# Mutating a minibinder against TsaE

The target is the tRNA threonylcarbamoyladenosine biosynthesis protein TsaE from Zetaproteobacteria.

Target sequence: MIFSINNEAEMTQFAQDLASKAQAGQCFALQGDLGAGKSFLARAMMRALGVTDEALPSPTFAIIQEYEAANDLKIAHMDWYRLEGQHDIEALGIYEYFDKPWLTFIEWTERAPQVLPKNTTVIRISLDDTDQDKRKVEINP

Starting minibinder: MRRLTRRERRERRRAQIEFLRDMIEEDREYLFELLDEIRERIRDGDDPERIIELSAEARGVVISLYRYYRLLQRLLAEQ

Predicted complex (target, then binder):
């Protein structure tokens, strides 16, 4: 599915709509160029799911940031940029985040795409050539 | 494809241990850098929103270190 998003308010509403359907055990692979809005979408979804932490820092160095959300949901926000492949994924125990109670957001899945669960939701965000405020969002392209 | 041999399992475990030790060292160094910056900003009375952001990042690194130590201890016990 393809969605046209005109500004940050529409991206926030889109995130809220996605979060309303999200369930423990789901994995979201976030793809797109730097500045496309991957982290914005992830954070907006986490807020909609009930994460109340004051700050939501980048997971690039920690690789995995864990949060408590509403209704005993646990959220993992990951960035695989520092990882070189499947062996690093295994060593870090990342596979445990693909099951309940976790809802998982992963940036830089290109580092090891073959380890993602088959039912992973892929979200690709791209910039509009003519309007810097606009985005195209593709789900499972 | 096929199951790993006993030798291959041992080599993989050694590689995992080395990787975790490297990650622990890198994260410890980064944590000290974060704590130093937090200390400096508090001393100077500077930018409380930045201090909050740095503190949240430091918390994430501490949680990662705890996870890495636990994983490492498990791997070492299997030797």
């Amino acid at each position: 599915m393809i969605f046209s998003i005109n500004n940050e308010a529409e991206m926030t509403q889109f995130a809220q709509d996605l979060a309303s359907k999200a369930q423990a055990g789901q994995c979201f692979a976030l793809q797109g160029d730097l500045g496309a809005g991957k982290s914005f979408l992830a954070r907006a979804m986490m807020r909609a799911l009930g994460v109340t932490d004051e700050a939501l820092p980048s997971p690039t160095f920690a690789i995995i940031q864990e949060y408590e959300a509403a209704n005993d949901l646990k959220i993992a926000h990951m960035d695989w940029y520092r990882l070189e492949g499947q062996h690093d994924i295994e060593a870090l125990g990342i596979y445990e985040y693909f099951d309940k109670p976790w809802l998982t957001f992963i940036e830089w899945t290109e580092r090891a795409p073959q380890v993602l669960p088959k039912n992973t939701t892929v979200i690709r965000i791209s910039l509009d050539d003519t309007d810097q405020d606009k985005r195209k969002v593709e789900i499972n392209p | 494809m096929r199951r790993l041999t006993r030798r291959e399992r041992r080599e993989r475990r050694r590689a995992q241990i080395e990787f975790l030790r490297d990650m622990i060292e890198e994260d410890r160094e980064y944590l000290f850098e974060l704590l130093d910056e937090i200390r400096e900003r508090i001393r100077d009375g500077d930018d409380p929103e930045r201090i909050i952001e740095l503190s949240a990042e430091a918390r994430g690194v501490v949680i990662s270190l705890y996870r890495y130590y636990r994983l490492l201890q498990r791997l070492l016990a299997e030797q």

All structures and binding effects here are computed, not measured, and may be mistaken.

## Trial 1: Y68F

Y68F outperforms the starting design in silico and becomes the running best. The start has no reliable placement on the target, whereas F68, on the binder's helix 2, rests against target I63 and L92. Removing the hydroxyl plausibly lets the ring settle on this hydrophobic patch without burying a polar group.

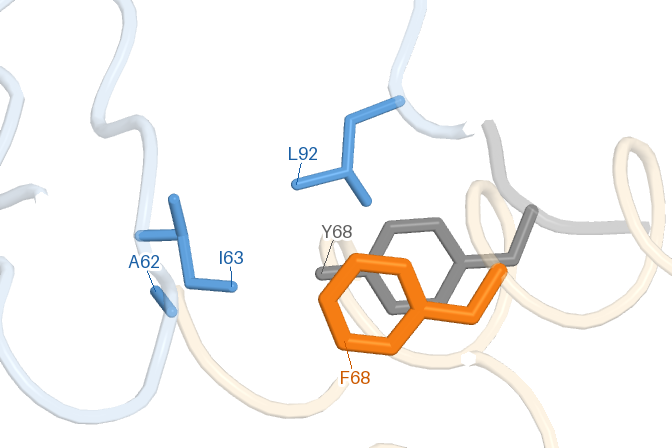
Y68F near target A62, I63 and L92, with the old side chain gray, the new one orange and target residues blue. The close-ups each come from a single predicted structure, whose polar contacts are dashed; the text counts only contacts that most of the models share.

## Trial 2: Q16Y+V61L

Q16Y+V61L is expected to hurt and is dropped. In the running best, Q16 on the binder's helix 1 lies against target H87 and A91, while V61 on helix 2 has no lasting target contact. The variant's placement is uncertain, and the two mutations cannot be judged separately here.

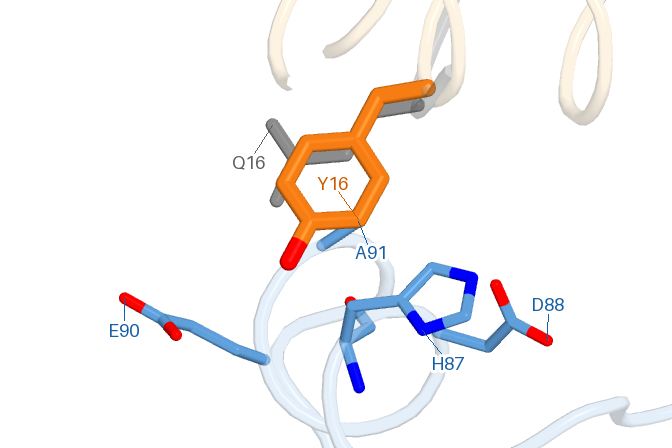
Q16Y beside target H87, D88, E90 and A91.

## Trial 3: L20N+L65I

L20N+L65I underperforms in silico, leaving the running best unchanged. Binder L20, on helix 1, grazes target L92, and L65, on helix 2, makes no consistent contact. The variant has no dependable binding mode. Asparagine and isoleucine both favor helices less than leucine does, so the binder's own fold may suffer.

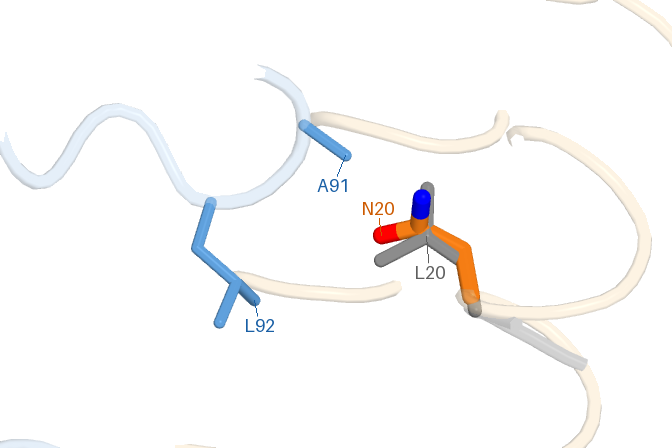
L20N overlaid on the earlier design's pose, near target A91 and L92.

## Trial 4: Q16Y

On its own, Q16Y is expected to hurt, so glutamine stays. Its contacts with target H87 and A91 give way to an uncertain placement of the whole binder. The larger ring may be hard to accommodate in this background, which could also account for trial 2.

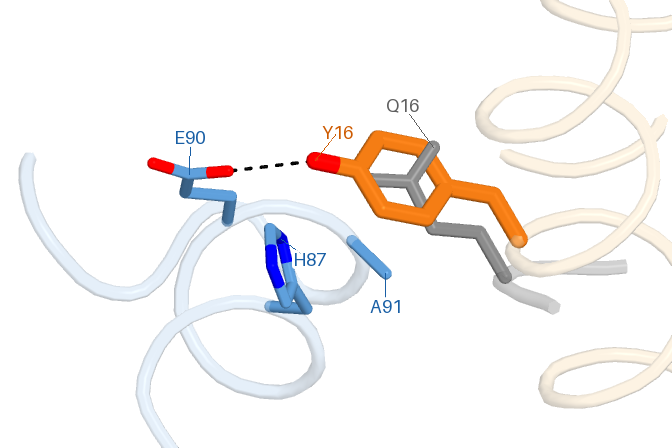
Q16Y with target H87, E90 and A91.

## Trial 5: E26D+S64D+F68Q

E26D+S64D+F68Q underperforms by a wide margin in silico and is discarded. Beforehand, binder E26 forms a salt bridge with target R82, binder S64 sits against target A62, and binder F68 covers target I63 and L92. No reliable complex emerges afterward. A shorter reach to the arginine, a buried charge at 64 or a polar amide on the hydrophobic patch could each be responsible.

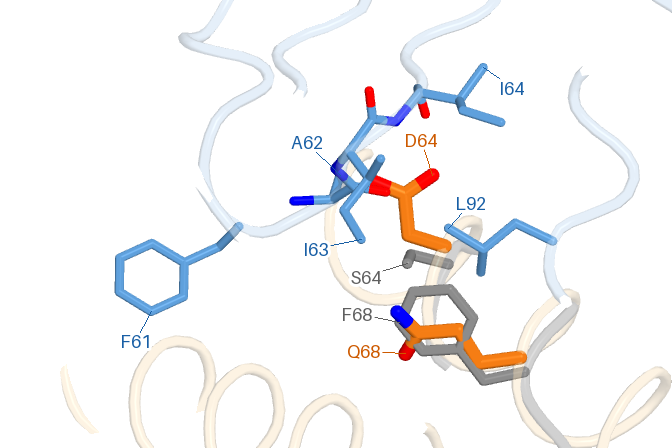
F68Q and S64D overlaid on the earlier pose, with target F61, A62, I63, I64 and L92.

## Trial 6: L20N+L75Y

L20N+L75Y is expected to hurt badly, and neither mutation is kept. Binder L20 only brushes target L92, and L75, late in helix 2, has no stable partner on the target. These sparse contacts do not explain so large a drop, and the variant cannot be placed with confidence.

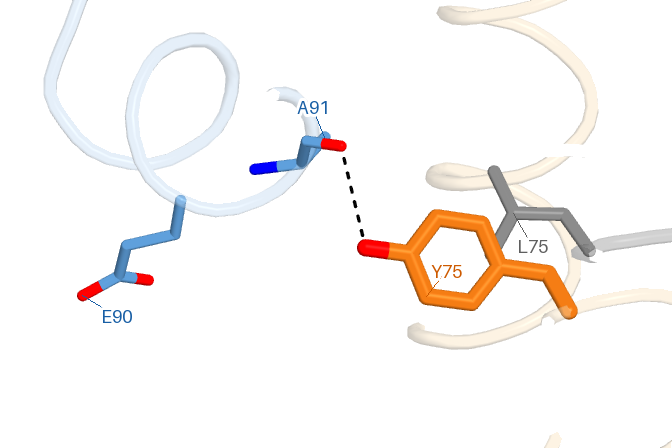
L75Y near target E90 and A91.

## Trial 7: D27T+L34A

With D27T+L34A, the design outperforms the running best in silico and replaces it. Both sites are on helix 1. Position 27 trades a salt bridge with target R82 for a hydrogen bond to it, while position 34 has no regular target contact before or after. Elsewhere, binder F19 gains contact with target A91, and binder V61 with target A62. The helices may seat more closely, though neither mutation can be credited alone.

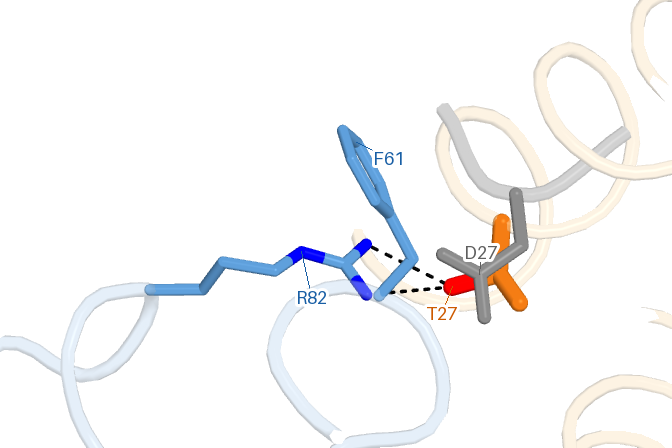
D27T beside target F61 and R82.

## Trial 8: L20N+M23Y+R67H

L20N+M23Y+R67H underperforms severely in silico and is set aside. In the running best, binder L20 skims target A91 and L92, binder M23 leans on target I63 and R82, and binder R67 lies against target Y97 and hydrogen-bonds to it. With both helices altered and no trustworthy placement, the cause remains open.

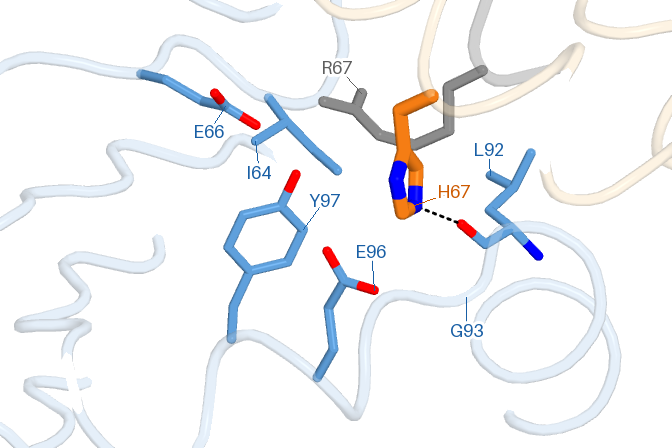
R67H among target I64, E66, L92, G93, E96 and Y97.

## Trial 9: L20N+E53Q+L75Y

L20N+E53Q+L75Y is expected to hurt, so the running best stands. Binder N20 and Y75 both hydrogen-bond to the backbone of target A91, where the leucines offered little or no contact. Binder Q53, like the glutamate before it, only grazes target A55 and P57.

Meanwhile, binder R12, F19 and M23 lose their packing against target H87, L83 and R82, respectively. The new hydrogen bonds apparently fail to repay a looser helix 1.

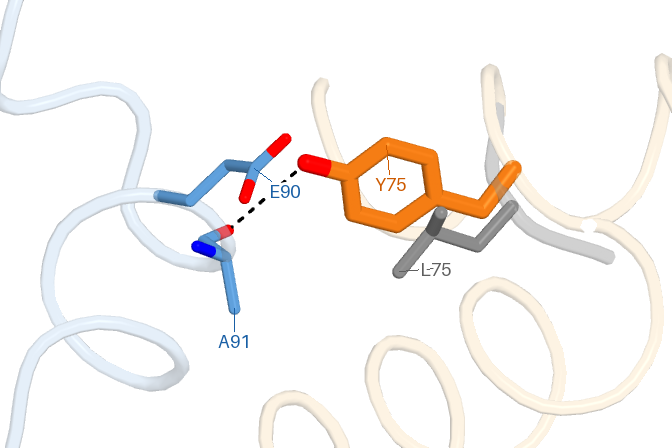
L75Y alongside target E90 and A91.

## Trial 10: E53I+G60R+R67S+F68L

In silico, E53I+G60R+R67S+F68L underperforms heavily and is dropped. All four sites lie on helix 2. Binder E53 and G60 touch the target only lightly, whereas binder R67 and F68 engage target Y97 and L92, respectively. The variant finds no convincing placement. Smaller side chains at 67 and 68 may surrender those contacts, and an arginine at 60 may crowd target A62, I64 and Q65.

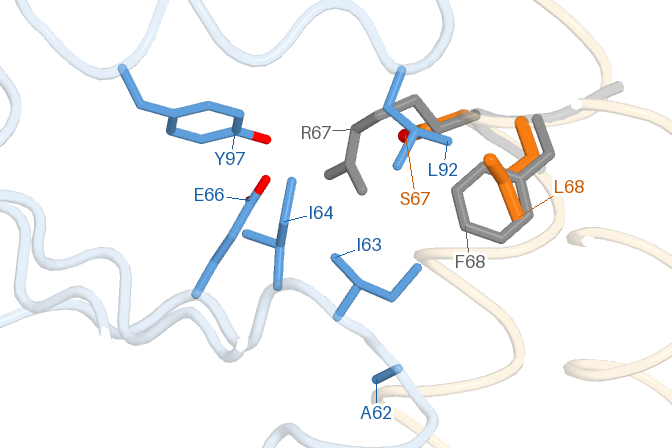
R67S and F68L overlaid on the earlier pose, near target I63, I64, L92 and Y97.

## Trial 11: R12L+F19Y+L71I

R12L+F19Y+L71I is expected to hurt and is not carried forward. Binder L12 still touches target H87 but lacks arginine's hydrogen bond to it and salt bridge with target E90. Binder Y19 keeps target D88, A91 and L92 but loses L83. Binder I71 retains target L92 and adds A91. The losses on helix 1 probably outweigh that addition.

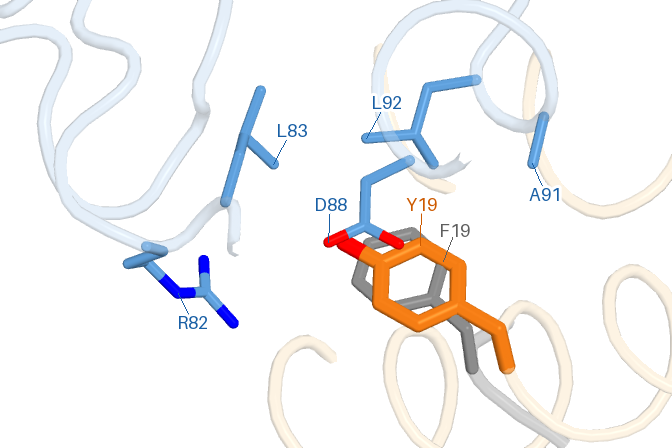
F19Y among target R82, L83, D88, A91 and L92.

## Trial 12: R12Y+L20V+Y30L+F68I

R12Y+L20V+Y30L+F68I greatly underperforms in silico, and the running best holds. The set removes the binder charge that pairs with target E90, shortens the lightly engaged L20, and takes away the rings that binder Y30 and F68 lay against target F61 and L92. The resulting complex is uncertain. Every set that replaces F68 has fared very poorly, which suggests the ring matters, although none isolates its loss.

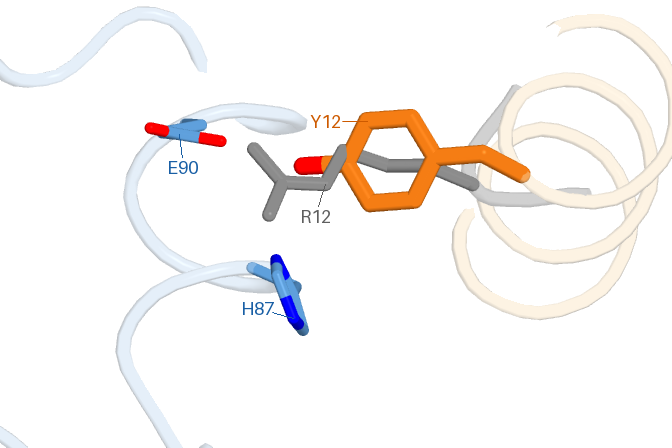
R12Y overlaid on the earlier pose, beside target H87 and E90.

## Trial 13: R67H

R67H alone is expected to hurt, so arginine remains. Its hydrogen bond and packing with target Y97 disappear, and histidine finds no lasting partner. Binder R12 and F19 also lose packing against target H87 and L83, respectively. Arginine's long reach seems to help hold the wider interface in position.

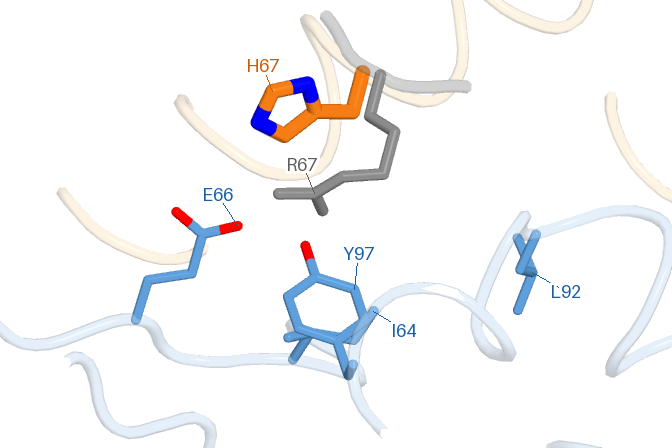
R67H near target I64, E66, L92 and Y97.

## Trial 14: Q16Y+M23Y+L75Y

Q16Y+M23Y+L75Y outperforms in silico, and all three tyrosines enter the running best. Where binder Q16 touched only target A91, Y16 spreads over target H87, E90 and A91 and hydrogen-bonds to E90. Binder Y23 keeps methionine's contact with target I63, gives up R82, and hydrogen-bonds to the backbone of target F61 and A62. Binder Y75 adds a bond to the backbone of target A91. In exchange, binder R12 loses its packing with target H87 and its salt bridge with E90.

Each mutation appeared earlier in a losing variant, Q16Y even by itself. Their value therefore seems to depend on one another or on the background, which has included D27T+L34A since trial 7.

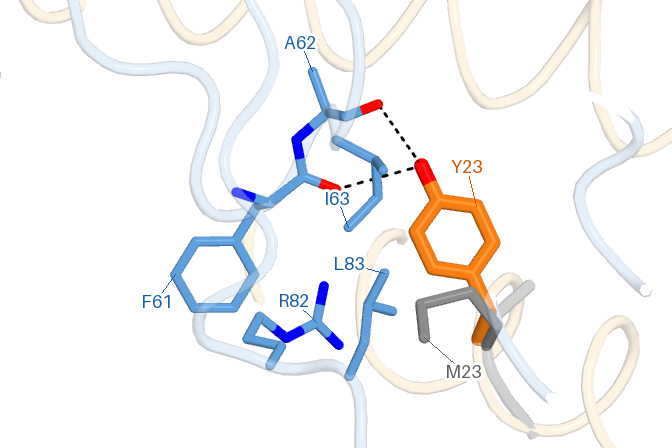
M23Y among target F61, A62, I63, R82 and L83.

## Trial 15: A15S

A15S is expected to help and is carried forward. On helix 1, alanine's faint contact with target H87 becomes a serine hydrogen bond, a likely source of the gain at little added bulk. Binder Y23 also picks up target R82 while losing its bond to the backbone of target A62.

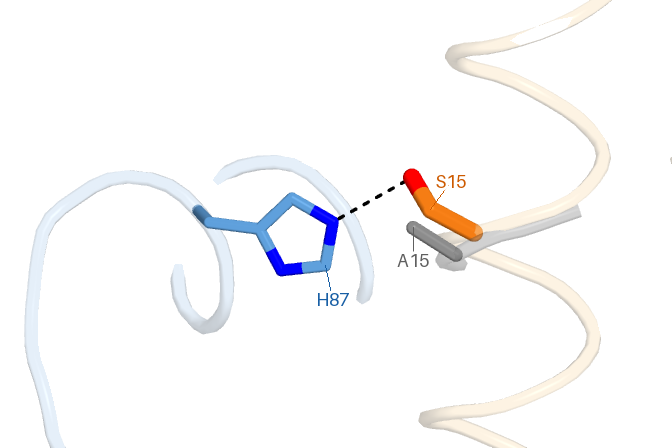
A15S beside target H87.

## Trial 16: D44R

D44R underperforms sharply in silico and is rejected. Neither residue at this helix 1 site holds a target contact, so direct interactions do not explain the result. Farther off, binder Y23 gains target L83 and loses its bond to the backbone of target F61. Reversing a charge near binder R41 and R43 might disturb the fold, but that is speculation.

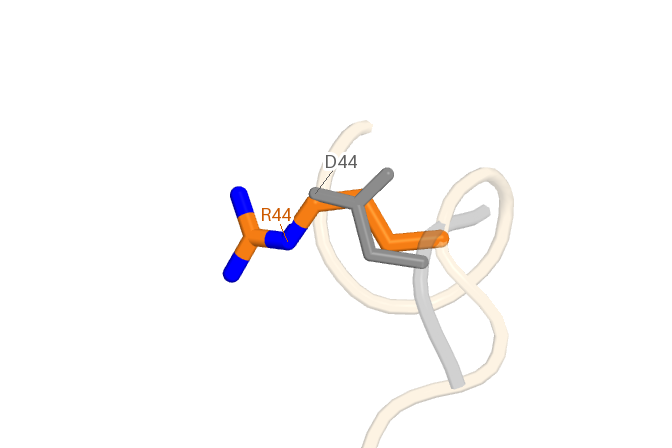
D44R, with no target residue close enough to be drawn.

## Trial 17: F19I+I52T+E53Y+S64T

F19I+I52T+E53Y+S64T outperforms in silico and takes over as the running best. Binder position 19 shifts from target D88, A91 and L92 to H87 and A91. On helix 2, Y53 replaces a glancing contact with packing against target P57 and a hydrogen bond to the backbone of target S58. Binder T52 preserves the contact with target E54, and binder T64 keeps serine's bonds to the backbone of target A62 and I64.

Binder Y23 exchanges its backbone bond to target F61 for bonds to target D88 and the R82 backbone, and now touches target L83. Binder R59 loses a salt bridge with target D53. The smaller I19 may make room for Y23, and a ring at 53 suits proline, but the contributions cannot be separated.

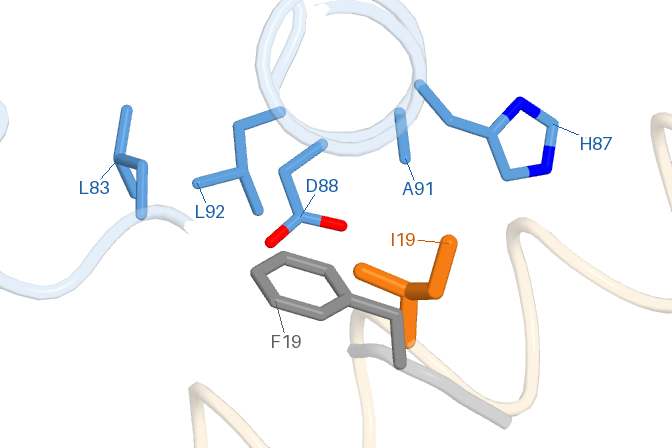
F19I among target L83, H87, D88, A91 and L92.

## Trial 18: L20N+R67H+L71V

L20N+R67H+L71V is expected to hurt substantially and is discarded. Binder L20 and L71 both press against target L92, whereas N20 and V71 only skim that region. Binder H67 keeps the contacts with target Y97 but loses arginine's bonds to the backbone of target L92 and G93.

Binder Y30, Y53 and E57 also lose interactions, despite new ones from binder R59 and I63 to target E66. A loosened grip around target L92 is a plausible cause.

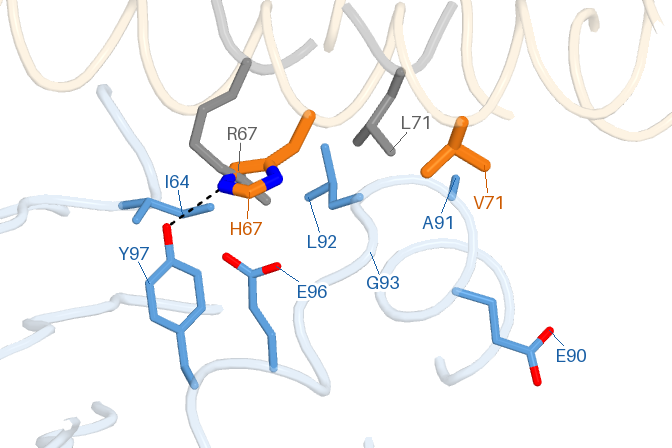
R67H and L71V near target A91, L92, G93 and Y97.

## Trial 19: I19T

I19T performs about level with the running best in silico, so isoleucine stays. Threonine, also beta-branched, keeps the contacts with target H87 and A91 and adds a hydrogen bond to H87. Binder Y75 gains a bond to the backbone of target E90. These bonds may only offset the cost of stripping water from polar groups.

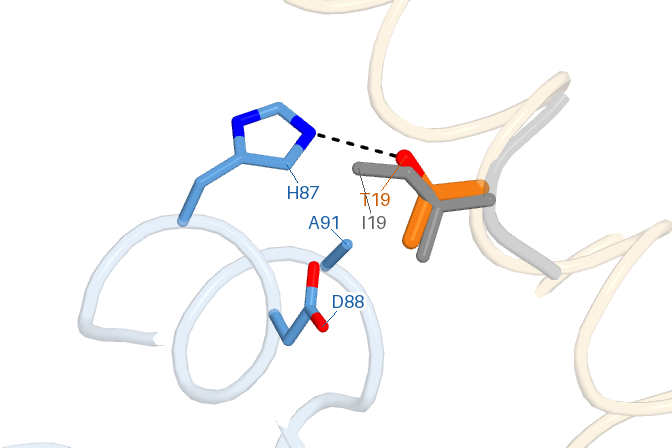
I19T beside target H87, D88 and A91.

## The final design

The overall best is the design from trial 17, which far outperforms the start in silico and has a confidently predicted interface. It carries A15S+Q16Y+F19I+M23Y+D27T+L34A+I52T+E53Y+S64T+Y68F+L75Y.

Final sequence: MRRLTRRERRERRRSYIEILRDYIEETREYLFEALDEIRERIRDGDDPERITYLSAEARGVVITLYRFYRLLQRYLAEQ

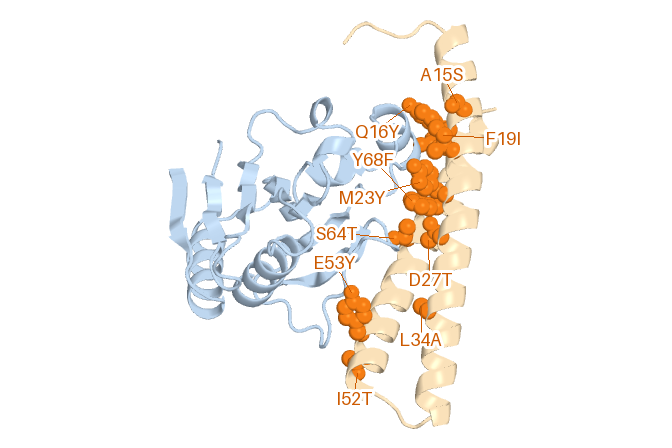
The final complex, with the target pale blue, the binder pale orange and side chains that differ from the start as orange spheres.

## What this target wants from a binder

The predictions favor a hydrophobic center around target I63 and L92. Phenylalanine at binder position 68 covers both and is preferred to tyrosine, while binder L20, Y23 and L71 help enclose L92. Beside them, arginine is favored over histidine at 67, where it reaches target Y97 and the backbone of L92 and G93.

Along target H87, E90 and A91, the favored side chains combine packing with hydrogen bonding: a small hydroxyl at binder position 15, tyrosines at 16 and 75, and either isoleucine or threonine at 19. These tyrosines improve the design as a group with Y23, which ends up bonded to target D88. Binder R12 again pairs with target E90 in the final model.

Target R82 is met by an acid at binder position 26, a hydroxyl at 27 and a ring at 30 that also covers target F61. On helix 2, Y53 lies against target P57, and the small hydroxyl side chain at 64 bonds to the backbone of target A62 and I64.

The predictions disfavor R67H and the charge reversal D44R, each tested alone. Variants that replace F68, remove R12 or carry L20N also lose consistently, though always alongside other mutations. Extra hydrogen bonds do not guarantee better predicted binding, particularly when existing packing is lost.